Designing a nanobody against Vairimorpha ubiquitin-related modifier 1

This site poses a mixed chemical problem. Leucine and isoleucine side chains on the target's strands lie beside acidic residues, small polar groups and a glycine-tipped tail. A binder has to cover the greasy surface while accommodating the charges next to it.

The target is ubiquitin-related modifier 1 from Vairimorpha, possibly a single domain of it: MIVKFSGSSDTTLNNKSYTMHNLKSVRDVFIQIHKDITVEFTNADGSIKDGVLCLLDDSDWELTNCYESDIKNVHTITLINTIHGG

The starting binder is a nanobody (VHH): DVQLQESGGGLVQAGGSLRLSCAASGSTSGITLMGWWRQAPGKEREFVARITSSGFAPLADSVKGRFTISIDSAENTLALQMNRLKPEDTAVYYCFAFAEDDYWGQGTQVTVSS

In silico complex, binder last:
């Protein structure tokens, strides 16, 4: 699985791909992001920060009920910060 | 690169309607999401509405039942129909597109007078 970021105030994150393995839930992915990559998009408990969009491949994660989304066949998760972008 | 051009802003009385348009040009084939955000003076930019290629189109709770988002894929034109406008809707409205990177328009002013 690949994770990508956009709209970050840290321009070194934007459009870079980060590989993650053996994660079974959206919440676990978001915990790993906070721990290993950046604190800008997710909280330590794996909740998403206000103003951040989440795409599962090209689909809005709300279509599959957010944290309840099945990520087994998801190749790329994209987090987009819409408050600090610009 | 994607370029976004908003139009349709202006002054309207409370209870009135406006239709915003956003024309996307440039490398538009990669656009996966478009939407509208707004910013009132002294406030952070806030979500209004978005739409993905599947047609899934969430709206902010404050505008549900009053605003409608749509896209004309043939013309790459995003629209926001704003009905029953309130003074609280007064803001600069920004068009947004995501296509591997984020793109913002310059904004269009909407002013709702009581």
């Amino acid at each position: 699985m690949i994770v990508k970021f956009s709209g970050s105030s840290d321009t070194t994150l934007n459009n870079k791909s980060y590989t993650m393995h053996n994660l079974k839930s959206v919440r676990d992915v978001f915990i790993q992001i906070h721990k290993d990559i950046t604190v800008e998009f997710t909280n330590a408990d794996g909740s998403i920060k206000d103003g951040v969009l989440c795409l599962l491949d090209d689909s809005d994660w709300e279509l599959t009920n957010c944290y309840e989304s099945d990520i087994k066949n998801v190749h790329t998760i994209t987090l987009i910060n819409t408050i600090h972008g610009g | 690169d994607v370029q976004l051009q908003e139009s349709g802003g202006g002054l309207v009385q409370a209870g009135g309607s406006l239709r915003l348009s956003c024309a996307a040009s440039g490398s538009t084939s990669g656009i996966t999401l478009m939407g509208w955000w707004r910013q009132a003076p002294g406030k952070e930019r806030e979500f209004v509405a978005r739409i993905t290629s599947s047609g899934f189109a969430p709206l902010a709770d404050s505008v549900k039942g009053r605003f409608t988002i749509s896209i004309d894929s043939a013309e790459n034109t995003l629209a926001l129909q704003m009905n029953r406008l309130k003074p609280e809707d007064t803001a600069v409205y920004y068009c947004f597109a995501f296509a591997e990177d984020d793109y913002w328009g310059q904004g269009t002013q909407v002013t709702v007078s009581s």

All structures and outcomes here are computed from models of the interface, not measured. Residues are numbered sequentially along each chain, without an antibody numbering scheme. Mutations are always in the binder, and each design is compared with the reference, the best design so far.

1. What does Leu33→Gly/Ser54→Gly do? Leu33 in CDR1 packs against target Leu53, while Ser54 in CDR2 grazes target Leu63. Result: Predicted affinity decreases sharply, and no reliable pose emerges. Glycine removes packing surface and loosens loops, either of which could be responsible.

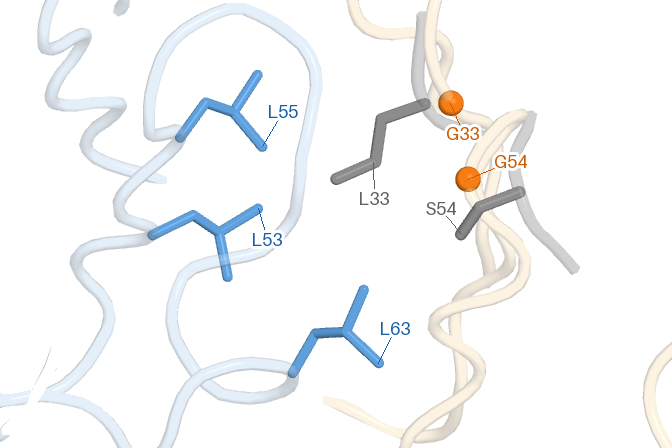
Leu33→Gly/Ser54→Gly laid onto the reference pose near target Leu53, Leu55 and Leu63, with old side chains gray, new ones orange and target residues blue. The close-ups each come from a single predicted structure, whose polar contacts are dashed; the description keeps to bonds found in a majority of the models.

2. How does Arg50→Gln fare? This CDR2 arginine lies against target Leu53 and forms salt bridges with Asp60 and Glu62. Result: The mutation is computed to be highly unfavorable, leaving the pose uncertain. Shorter, neutral glutamine presumably cannot satisfy the acidic pair.

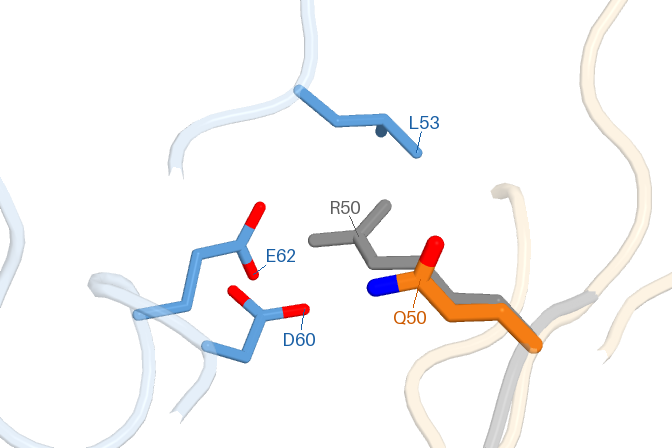
Arg50→Gln laid onto the reference pose beside target Leu53, Asp60 and Glu62.

3. What about Arg50→Ser/Phe56→Glu? Phe56, also in CDR2, covers target Asp60, Glu62 and Leu63, next to the arginine's salt bridges. Result: The pair is expected to hurt badly, and the model finds no convincing complex. Trading a positive charge for a negative one near acids probably causes repulsion.

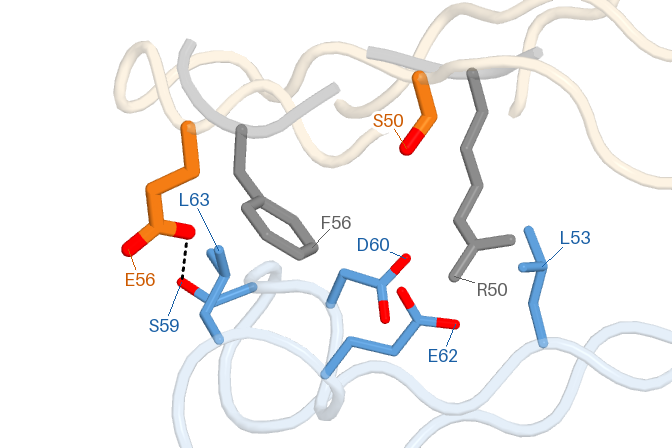
Arg50→Ser/Phe56→Glu with target Leu53, Asp60, Glu62 and Leu63.

4. What follows from Thr32→Ile/Asp101→Tyr? Thr32 in CDR1 rests on target Asp58, and Asp101 in CDR3 hydrogen-bonds to target Asn15. Result: Predicted affinity increases, and this becomes the reference. Ile32 reaches Leu55 as well as Asp58, and Tyr101 packs against Asn15. Either may contribute by burying more surface.

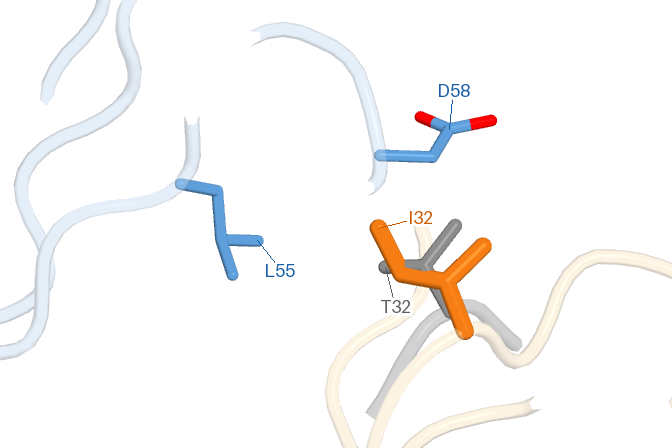
Thr32→Ile beside target Leu55 and Asp58.

5. How does CDR1 respond to Ile32→Tyr/Leu33→Ile? Ile32 touches target Leu55 and Asp58, and Leu33 touches Leu53. Result: The design is predicted to diminish binding. Tyr32 keeps only Asp58, Ile33 shifts to Leu55, and binder Phe96 meets Leu53. The rearranged packing may fit the leucines less snugly.

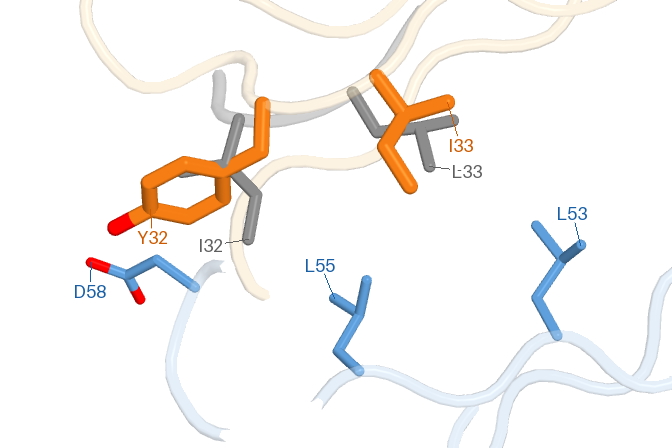
Ile32→Tyr/Leu33→Ile near target Leu53, Leu55 and Asp58.

6. What comes of Arg50→Tyr/Phe98→Tyr? Arg50 pairs with the target's acids, while Phe98 in CDR3 sits on target Leu55, Thr78 and Ile80. Result: This is computed to be unfavorable. Tyr50 retains Leu53 and hydrogen-bonds to Asp60, Tyr98 adds Ser6, and binder Leu33 leaves Leu53. The missing salt bridges are the likeliest cost.

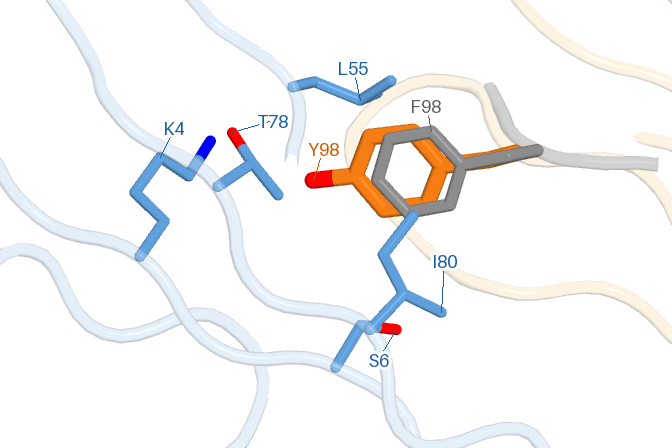
Phe98→Tyr among target Ser6, Leu55, Thr78 and Ile80.

7. What is the effect of Phe56→Val/Tyr101→Ser? Phe56 spans target Asp60, Glu62 and Leu63, and Tyr101 leans on Asn15. Result: Predicted affinity decreases. Val56 reaches only Leu63 and Ser101 just brushes Ser6, although binder Pro58 now packs on Glu62. The smaller side chains seem to cover too little.

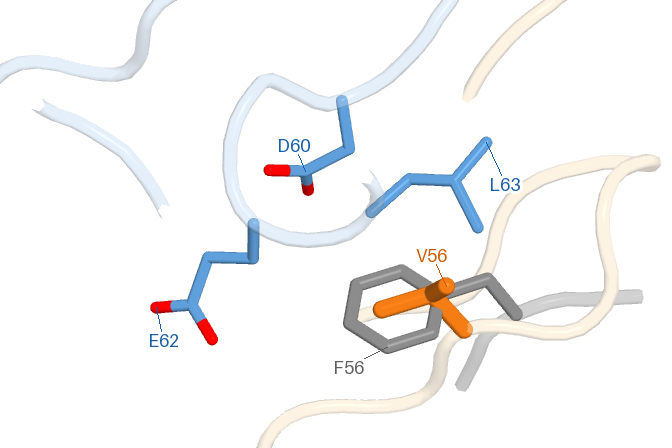
Phe56→Val beside target Asp60, Glu62 and Leu63.

8. How does Arg50→His compare? Arginine here contacts target Leu53, Asp60 and Glu62. Result: A large loss of binding is predicted, with no dependable pose. Histidine is shorter and mostly uncharged at neutral pH, so it probably cannot bridge the acids.

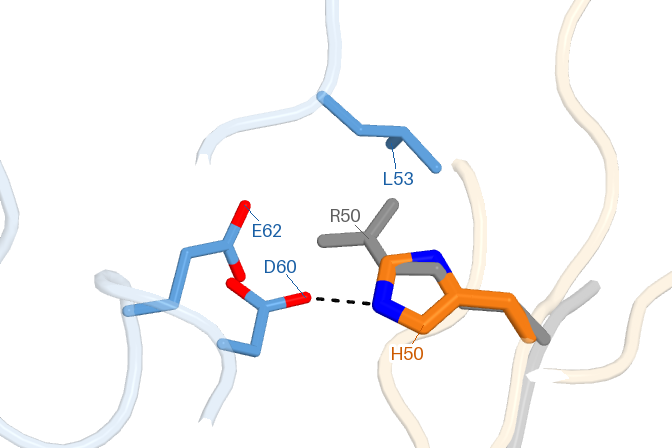
Arg50→His with target Leu53, Asp60 and Glu62.

9. What happens with Leu33→Asn? The leucine packs against target Leu53. Result: The mutation is expected to hurt greatly, and the binder cannot be placed with confidence. Asparagine is similar in size but polar, suggesting that this position needs a hydrophobic side chain.

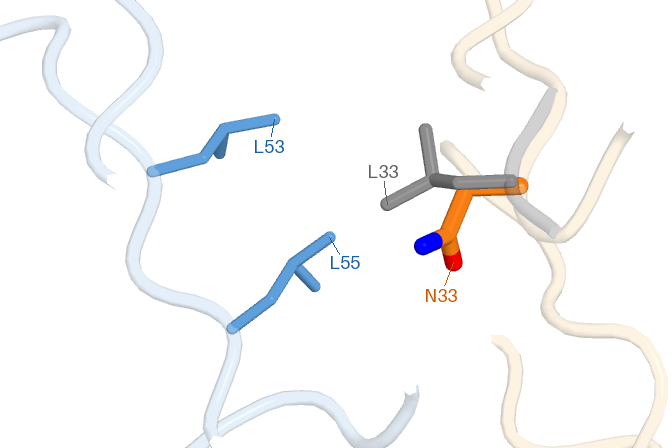
Leu33→Asn laid onto the reference pose near target Leu53 and Leu55.

10. And Arg50→Ser/Pro58→Val? Arg50 engages target Asp60 and Glu62, while Pro58 in CDR2 only skims Glu62. Result: Predicted affinity decreases steeply, and the pose is unresolved. Losing arginine could explain this, so the effect of valine remains unknown.

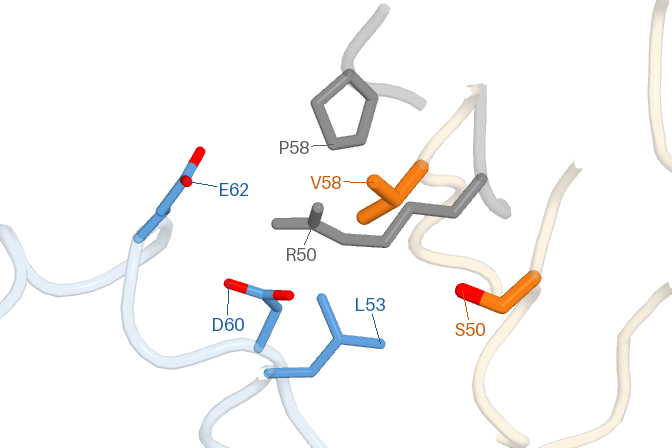
Arg50→Ser/Pro58→Val near target Leu53, Asp60 and Glu62.

11. What does Thr52→Tyr bring? This CDR2 threonine scarcely reaches target Asp60. Result: The mutation is predicted to boost binding and is carried forward. Tyr52 packs on Leu55 and Asp60 and hydrogen-bonds to Asp60, though binder Leu33 loses Leu53. A ring with a hydroxyl appears well suited to this boundary between greasy and acidic surface.

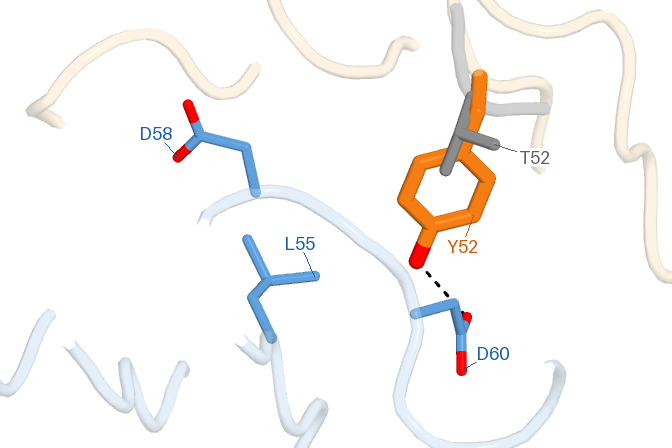
Thr52→Tyr with target Leu55, Asp58 and Asp60.

12. Where does Arg50→His/Glu100→Asp lead? Arg50 still holds its salt bridges, and Glu100 in CDR3 lightly touches target Lys4 and Asn15. Result: The pair is computed to be strongly unfavorable, without a trustworthy pose. His50 alone behaved similarly in design 8, so little can be said about Asp100.

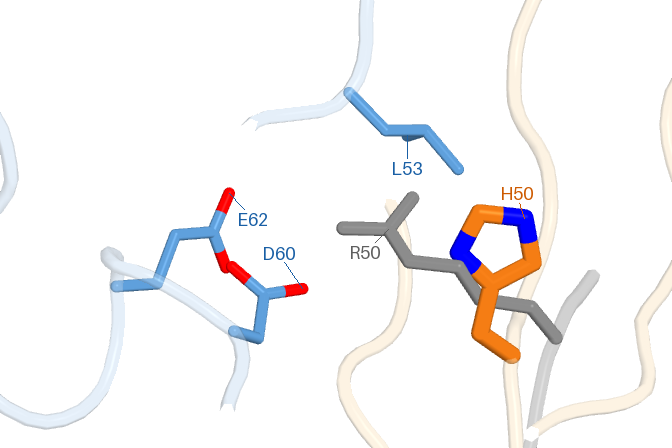
Arg50→His beside target Leu53, Asp60 and Glu62.

13. What does Tyr52→Phe change? Tyr52 packs on target Leu55 and Asp60 and hydrogen-bonds to the latter. Result: Predicted affinity decreases. Phe52 preserves the packing but not the hydrogen bond, which points to the hydroxyl as part of tyrosine's advantage.

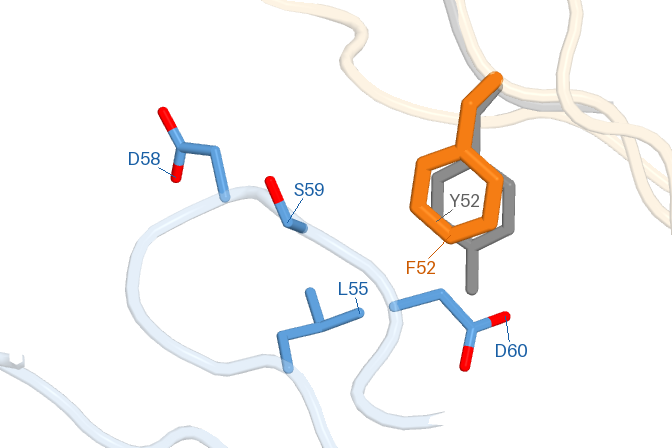
Tyr52→Phe near target Leu55, Asp58 and Asp60.

14. How does Phe56→Tyr/Asp102→Ser perform? Phe56 lies across target Asp60, Glu62 and Leu63. Asp102 in CDR3 hydrogen-bonds to target Ser6 and the Gly7 backbone. Result: The pair is expected to help and enters the reference. Tyr56 keeps the packing and adds a hydrogen bond to Glu62, while Ser102 holds Ser6 but releases Gly7. The new bond or the removal of a negative charge could account for the gain.

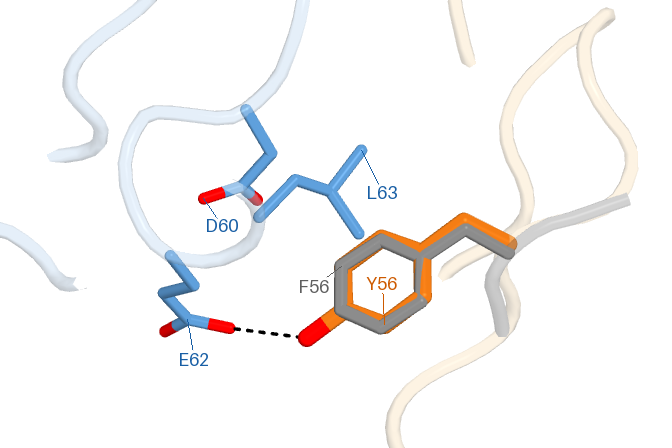
Phe56→Tyr against target Asp60, Glu62 and Leu63.

15. What about Tyr56→Lys/Ser102→Leu? Tyr56 packs around target Glu62 and hydrogen-bonds to it, and Ser102 bonds to target Ser6. Result: This is predicted to diminish binding severely, and no credible pose remains. Lysine lacks the flat ring and leucine cannot form side-chain hydrogen bonds, so either could be at fault.

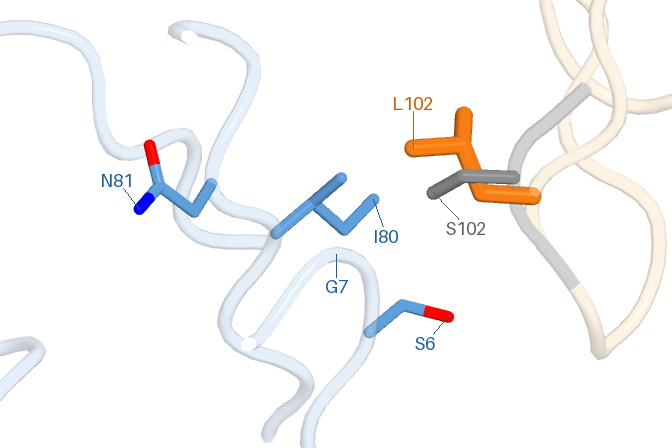
Ser102→Leu near target Ser6, Gly7, Ile80 and Asn81.

16. What does Ile32→Lys/Ser102→His produce? Ile32 now touches only target Asp58, and Ser102 bonds to Ser6 through both backbone and side chain. Result: Predicted affinity decreases greatly. Lys32 gains a salt bridge to Asp58, and His102 contacts Ser6, Gly7 and Gly86 but loses the backbone bond to Ser6. In the framework, Phe96 gains target Thr82, while Glu44 loses Ile83 and Arg45 loses Thr82. The bulkier histidine may shift the binder against the target's tail.

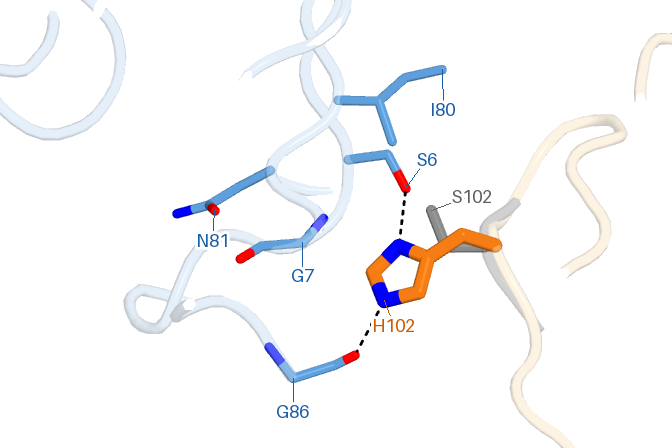
Ser102→His with target Ser6, Gly7, Ile80 and Gly86.

17. How does Tyr52→Phe/Glu100→Gly turn out? Tyr52 hydrogen-bonds to target Asp60, and Glu100 is now in faint contact with Ser6. Result: The design is computed to be unfavorable. Phe52 again lacks the hydrogen bond, and Gly100 grazes Asn15. Binder Leu33 gains Leu55, while Arg45 lets go of Thr82. As in design 13, the missing hydroxyl is a plausible cause.

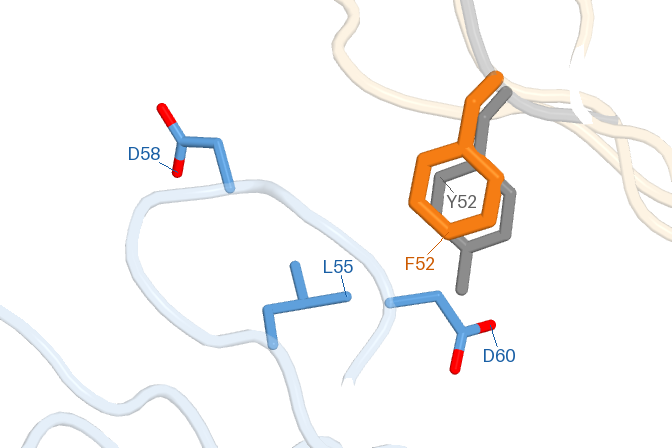
Tyr52→Phe beside target Leu55, Asp58 and Asp60.

18. What is the outcome of Ile32→Met/Ser102→Asp? Ile32 rests on target Asp58, and Ser102 bonds to target Ser6. Result: The pair is expected to hurt. Met32 keeps Asp58, and Asp102 keeps Ser6 while adding hydrogen bonds to the Gly7 and Gly86 backbones. These contacts do not explain the loss.

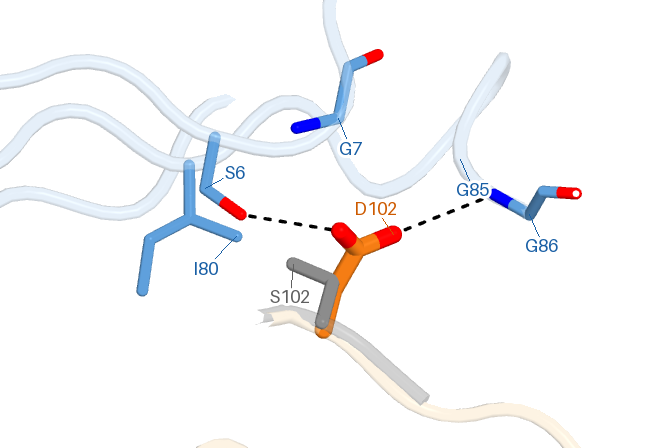
Ser102→Asp near target Ser6, Gly7, Gly85 and Gly86.

19. What does Tyr52→Met/Tyr56→Lys do? Both tyrosines pack on the target, hydrogen-bonding to Asp60 and Glu62 respectively. Result: Predicted affinity decreases by a wide margin. Met52 touches Asp60 and Leu63, and Lys56 touches only Leu63, forming no salt bridge. Losing both rings and their hydrogen bonds probably explains the drop.

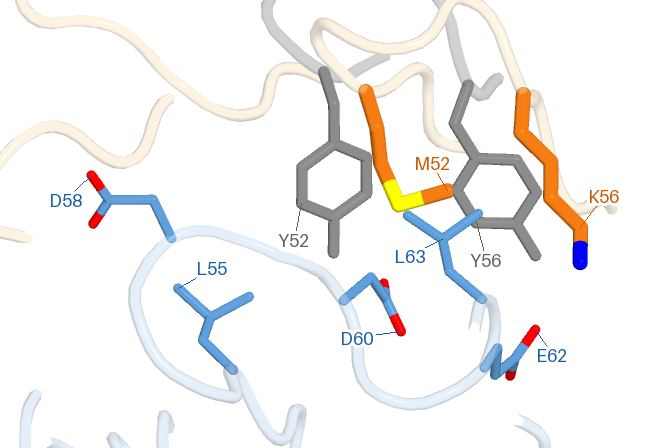
Tyr52→Met/Tyr56→Lys with target Leu55, Asp60, Glu62 and Leu63.

The best overall is design 14, which carries Thr32→Ile/Thr52→Tyr/Phe56→Tyr/Asp101→Tyr/Asp102→Ser. Its modelled interface is confident, and its predicted binding is far better than that of the starting nanobody.

Final sequence: DVQLQESGGGLVQAGGSLRLSCAASGSTSGIILMGWWRQAPGKEREFVARIYSSGYAPLADSVKGRFTISIDSAENTLALQMNRLKPEDTAVYYCFAFAEYSYWGQGTQVTVSS

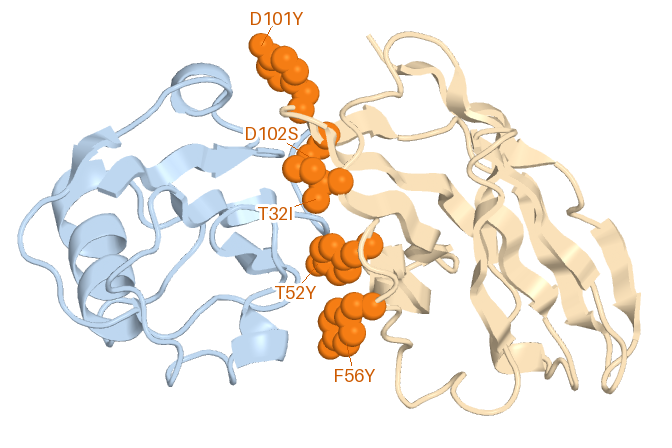
The final complex, with the target pale blue, the binder pale orange and side chains that differ from the start shown as orange spheres.

Against this target, the predictions favor a CDR2 built around the acidic pair Asp60 and Glu62. Binder Arg50 bridges both, and every design replacing it fares worse. Tyr52 and Tyr56 flank it, each offering a ring for a target leucine and a hydroxyl for an acid. The evidence is firmer at 52, which was tested alone.

Elsewhere, the predictions favor hydrophobic Leu33 and, from paired mutations only, Ile32, Tyr101 against target Asn15 and a small Ser102 against target Ser6. Binder Phe98 covers target Leu55, Thr78 and Ile80. Framework Trp37, Glu44, Arg45 and Trp104 together meet target Leu53, Thr82 and Ile83, but were never varied.

The models argue against removing Arg50, putting glycine or asparagine at 33, giving up the rings at 52 and 56, or placing bulky residues at 102. An added salt bridge or hydrogen bond does not guarantee higher predicted affinity.